The target was a barstar family protein from Bacteroidaceae, possibly a single domain of it.

Target sequence: MKIIILNGKEQKTPTEVYNYIYEQLNDGYLLGKNAYALWDFLTTGVERPFKIKWINTEFFAQNNPQDFELLKELFNKLVNFDIEMKLDKKFEFSSNNISD

Starting antibody Fv, numbered sequentially along each chain: VH: DVQLQESGPSLVKPSQTLSLTCSVTGDSIKRRAWSWIRKFPGNRLEYMGYVYKGKIKFYNPSLKSRISITRDTSKNQYYLDLNSVTTEDTATYYCANRQRVYWGQGTLVTVSA VL: DIVLTQSPATLSVTPGNSVSLSCRASQSVWMLLHWYQQKSHESPRLLIKYASESESGIPSRFRGRGRGTRFRLSINSVETEDFGMYFCQQSLSLPPTFGGGTKLEIK

All structures and effects on binding described here were computed by a prediction model, not measured in a laboratory.

The first step, light W30D in CDR-L1, was predicted to bind much worse. The tryptophan had rested against the target's helical residues Tyr36, Glu73, Leu74 and Lys77 and hydrogen-bonded to Glu73. With aspartate, the model could not place the antibody reliably. A small acid probably covered too little of this patch and may have repelled Glu73. The starting design remained the parent sequence.

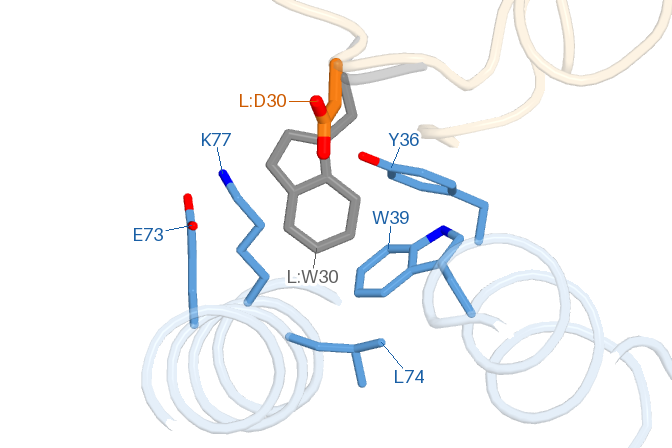
Light W30D, laid onto the earlier pose, near target Tyr36, Glu73, Leu74 and Lys77, with the old side chain gray, the new one orange and target residues blue. The close-ups each come from a single predicted structure, whose polar contacts are dashed; the text goes by what most predictions agree on, which may be fewer bonds.

With heavy R98Y in CDR-H3, computed binding went down. The arginine had lain against target Asp40 and Thr44, hydrogen-bonding to the backbone of the first and to the second. Tyrosine left the binding mode uncertain, perhaps because this parent relied on those bonds, and it was discarded.

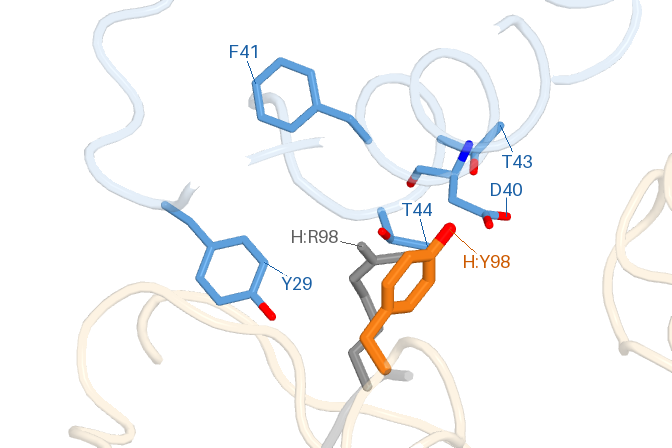
Heavy R98Y with target Asp40, Thr43 and Thr44.

Heavy R32F in CDR-H1 was predicted to be harmless. Arginine had leaned on target Tyr29, whereas phenylalanine found no lasting partner, so that contact seemed to matter little. The parent sequence was kept.

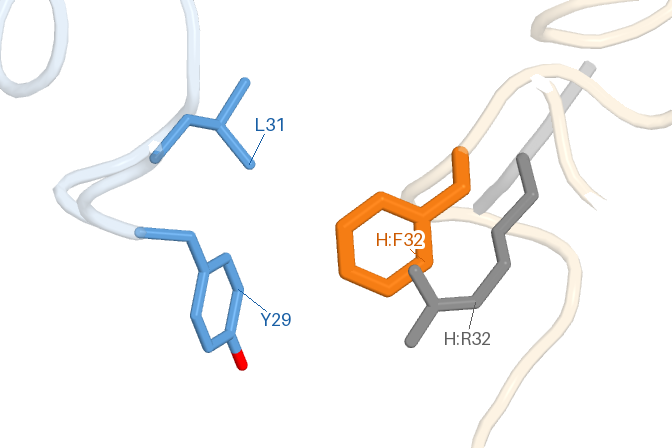
Heavy R32F beside target Tyr29 and Leu31.

Light S91L in CDR-L3 also left computed binding about level. Serine's hydrogen bond to target Asp40 disappeared, and leucine only grazed target Trp39. The bond was apparently dispensable, but leucine offered no advantage and was not adopted.

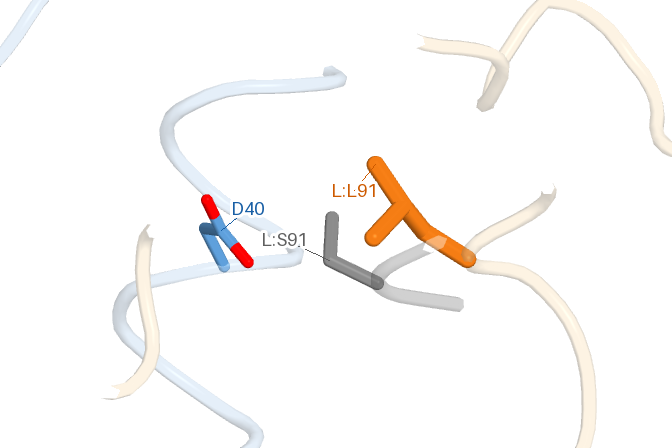
Light S91L near target Asp40.

Next door, light L92Y made the modelled interface deteriorate sharply. Leucine had packed against target Trp39 while its backbone hydrogen-bonded to the same residue. No dependable arrangement emerged with tyrosine, whose rigid ring may have fitted poorly there. Leucine stayed.

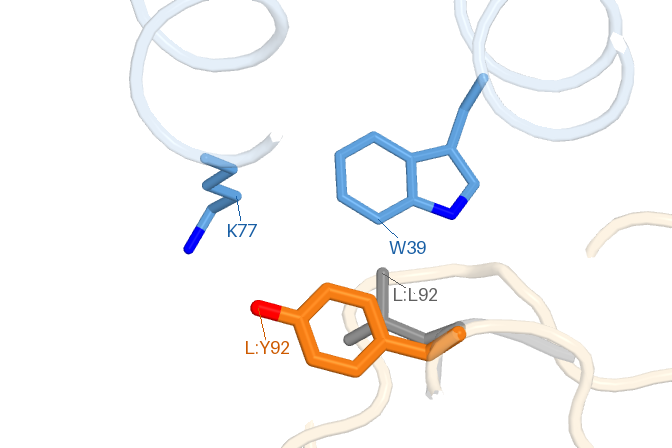
Light L92Y with target Trp39 and Lys77.

The light W30F variant was predicted to bind more weakly and was rejected. Phenylalanine is aromatic but smaller than tryptophan, and it lacks the ring NH that could donate a hydrogen bond to target Glu73. The docking again became uncertain. The loss was milder than with aspartate, suggesting that a ring helped but could not replace the whole indole.

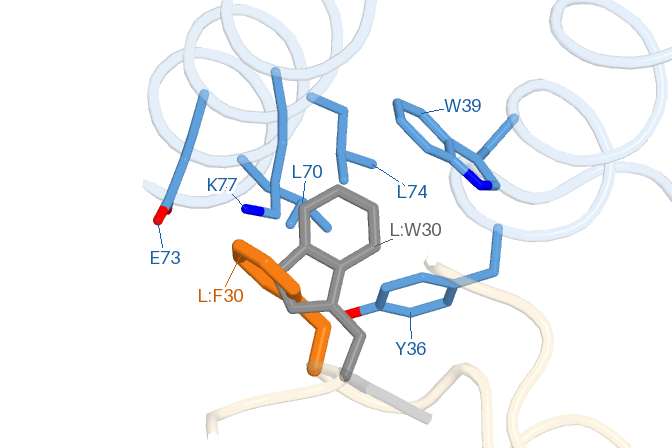
Light W30F among target Tyr36, Glu73, Leu74 and Lys77.

Light L94W in CDR-L3 made no clear difference to predicted binding. Leucine had touched both target Phe81 and Met85, while tryptophan reached only Met85. Elsewhere, light Glu53 gained a hydrogen bond to target Asn34. The extra bulk brought no net benefit and was not retained.

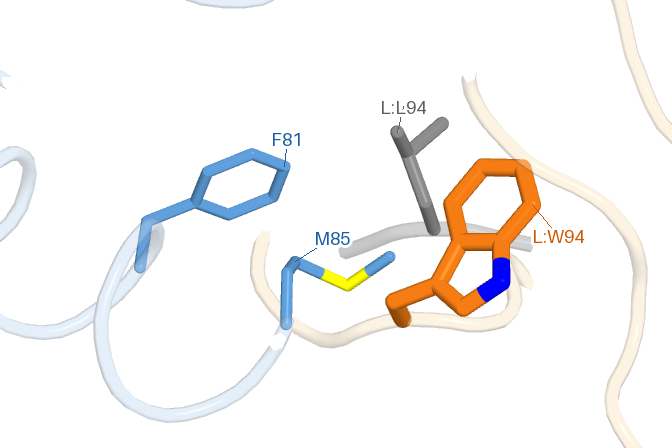
Light L94W beside target Phe81 and Met85.

Computed binding went up with light P96W, in the same loop. Proline had made no consistent contact, but tryptophan extended to target Thr44. The large ring plausibly filled unused space against the threonine, and this variant became the parent sequence.

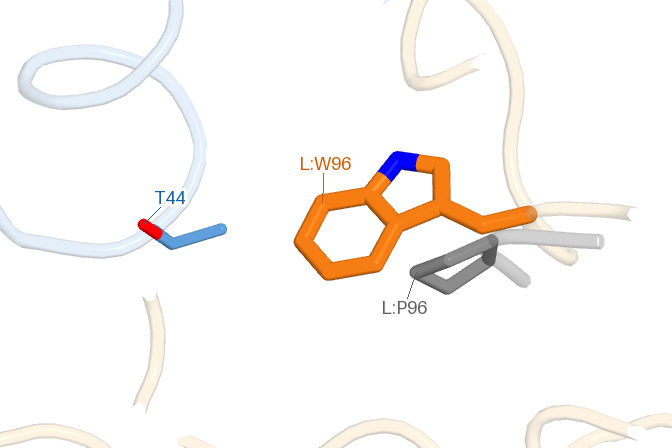
Light P96W near target Thr44.

Heavy I56Q in CDR-H2 was predicted to bind much more tightly. Isoleucine had simply rested on target Glu47. Glutamine kept that contact, added one with target Arg48 and hydrogen-bonded to the backbone of target Val46 and Arg48. An amide can pair with exposed backbone groups as a hydrocarbon cannot, which likely contributed to the gain. Heavy Arg32 also formed a salt bridge and a hydrogen bond with target Asp27, and heavy Tyr52 reached Glu47. The mutation was carried forward.

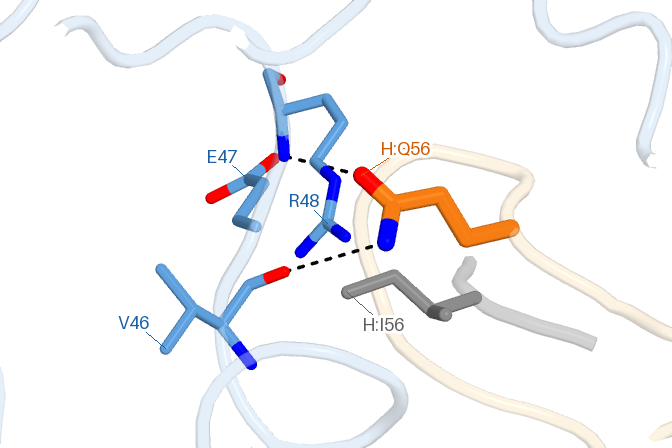
Heavy I56Q with target Val46, Glu47 and Arg48.

Heavy F58L, also in CDR-H2, was predicted to be harmful. Phenylalanine had packed on target Met85, and leucine touched both Met85 and Phe81. Heavy Tyr50 gained a hydrogen bond to the backbone of target Thr43, while heavy Arg32 lost its bond to the backbone of target Asp27 and heavy Lys53 left target Glu47. These mixed changes did not clearly explain the decline. Phenylalanine was kept.

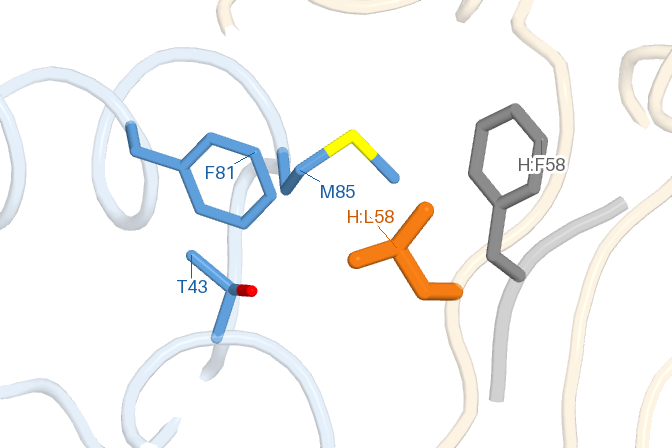
Heavy F58L with target Thr43, Phe81 and Met85.

Predicted binding held steady with light S91G. In this parent the serine's backbone hydrogen-bonded to target Trp39, which glycine merely brushed. Since both a larger side chain and none at all had been tolerated, the position appeared permissive. The parent sequence did not change.

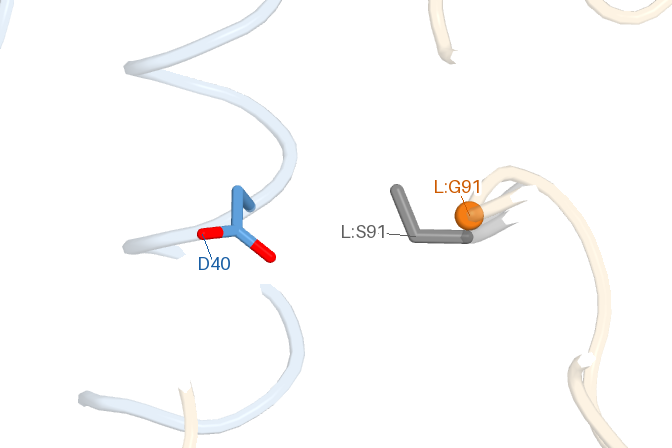
Light S91G near target Asp40.

Light L92W was predicted to bind worse. Tryptophan kept leucine's contact with target Trp39 and added target Leu74 and Lys77. However, light Trp30 lost Trp39 while gaining target Leu70, and light Ser91 lost its backbone bond to Trp39. As with tyrosine, a large ring may have crowded the site, so leucine was retained.

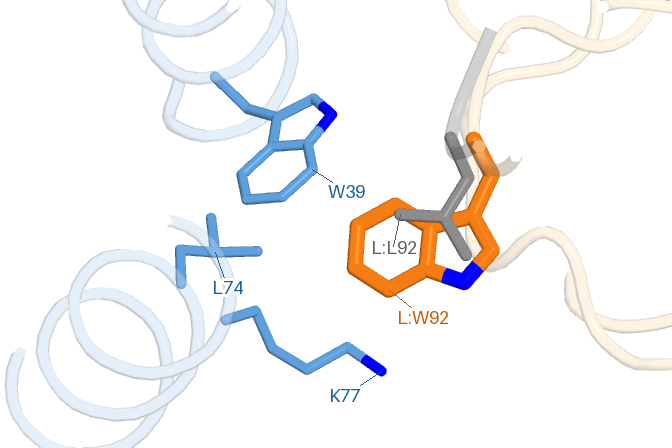
Light L92W among target Trp39, Leu74 and Lys77.

Heavy R98Y, tried again on the current parent sequence, was this time predicted to be neutral. Arginine's salt bridge and hydrogen bond with target Asp40 vanished, as did its contact with target Gly45, leaving tyrosine against Thr44. Heavy Arg31, Arg32 and Ala33 found new contacts with target Asp27, Asn26 and Thr44, respectively, which may have compensated. The mutation was not kept, but it showed that the cost of a change can depend on its background.

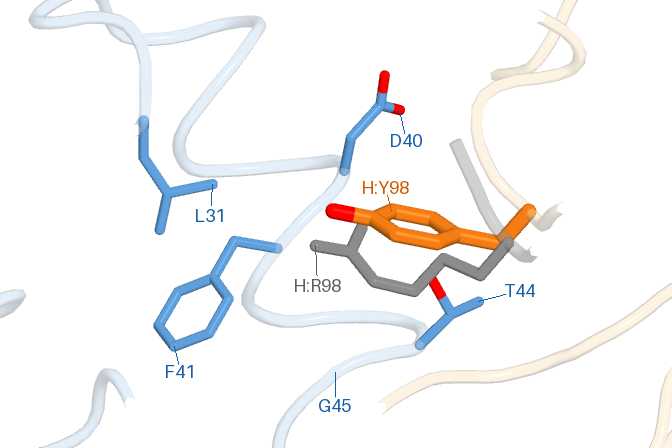
Heavy R98Y with target Asp40, Thr44 and Gly45.

The modelled interface improved with light Y50I in CDR-L2. Tyrosine had touched target Tyr36, Ala37 and Asp40 and hydrogen-bonded to Asp40, whereas isoleucine touched only Tyr36. The antibody also shifted. Heavy Arg31 formed a backbone-to-backbone hydrogen bond with target Leu30, heavy Arg32 traded target Asp27 for Leu30, and heavy Tyr52 bonded to Asp27. The smaller side chain may have allowed a better overall seating, and the variant became the new parent.

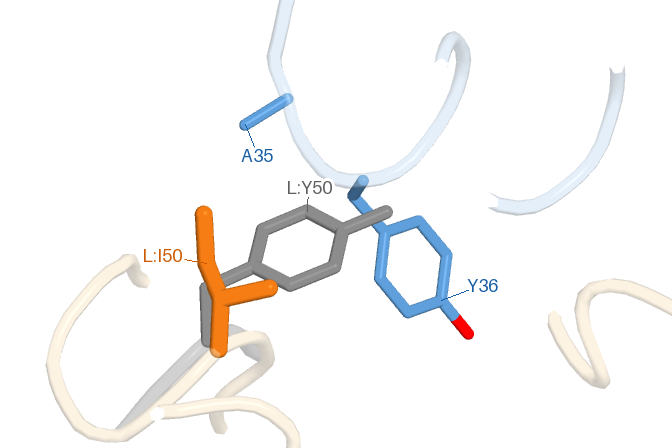
Light Y50I near target Ala35 and Tyr36, with the old binder laid onto the new pose.

Light L32Y in CDR-L1 sent computed binding steeply down. Both side chains packed on target Trp39, but the heavy chain lost its recent contacts with target Leu30 and the bond from heavy Tyr52 to Asp27. Replacements, including a salt bridge from heavy Arg31 to Asp27, evidently fell short. The bulkier ring may have unsettled the new seating, and it was dropped.

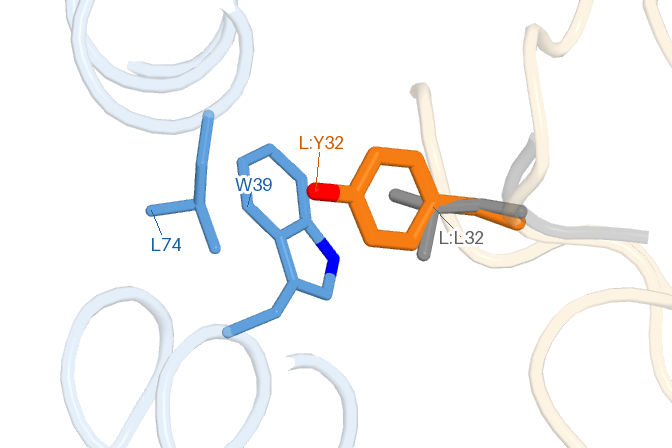
Light L32Y beside target Trp39 and Leu74.

Heavy R100L in CDR-H3 was predicted to be helpful and was kept. Arginine had hydrogen-bonded to target Tyr36, while leucine had no persistent contact. Heavy Ala33 and Tyr52 engaged target Tyr29, and heavy Gln56 settled against target Thr44, although heavy Gln56, Arg98 and Gln99 each lost a hydrogen bond. The benefit was probably indirect, and the contacts did not establish its cause.

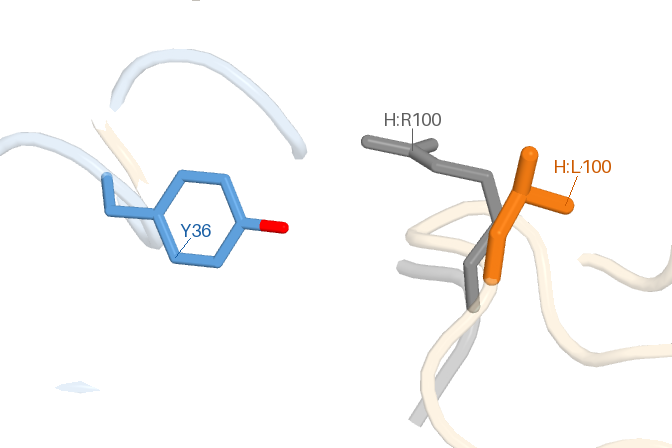
Heavy R100L near target Tyr36.

The best design combined heavy I56Q+R100L with light Y50I+P96W. It was predicted to bind much better than the start, with a confidently modelled interface.

Final sequence: VH: DVQLQESGPSLVKPSQTLSLTCSVTGDSIKRRAWSWIRKFPGNRLEYMGYVYKGKQKFYNPSLKSRISITRDTSKNQYYLDLNSVTTEDTATYYCANRQLVYWGQGTLVTVSA VL: DIVLTQSPATLSVTPGNSVSLSCRASQSVWMLLHWYQQKSHESPRLLIKIASESESGIPSRFRGRGRGTRFRLSINSVETEDFGMYFCQQSLSLPWTFGGGTKLEIK

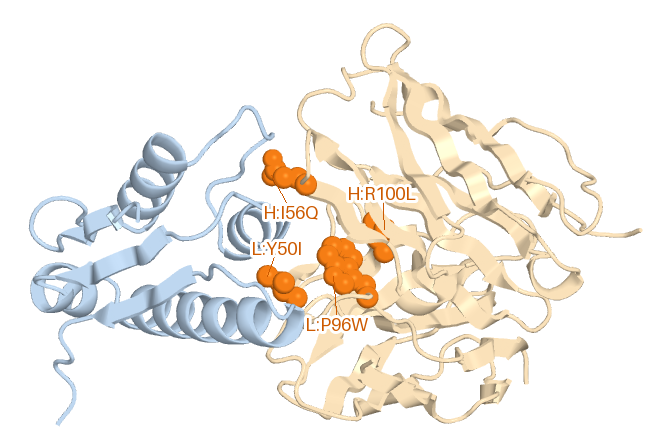
The whole final complex, with the target pale blue, the binder pale orange and side chains that differ from the start as orange spheres.

Against this target, the predictions favored tryptophan at light 30, covering target Leu70, Glu73, Leu74 and Lys77 and hydrogen-bonding to Glu73. Target Trp39 was best met by leucines at light 32 and 92, and target Tyr36 by a compact isoleucine at light 50. Heavy Phe58 and light Leu94 supplied nonpolar cover for the target's Phe81 and Met85 patch. Tryptophan was preferred at light 96, where it reached target Thr44 when introduced.

On the heavy chain, the predictions favored glutamine at 56, which ended up against target Thr44 and Gly45, and leucine over arginine at 100. Heavy Arg98 paired with target Asp40, though it became replaceable in one parent, while heavy Arg31, Tyr52 and Lys53 held the target loop from Asp27 to Leu30. The predictions argued against shrinking light Trp30 or heavy Phe58, and against large aromatic rings at light 32 and 92, even where a ring added contacts.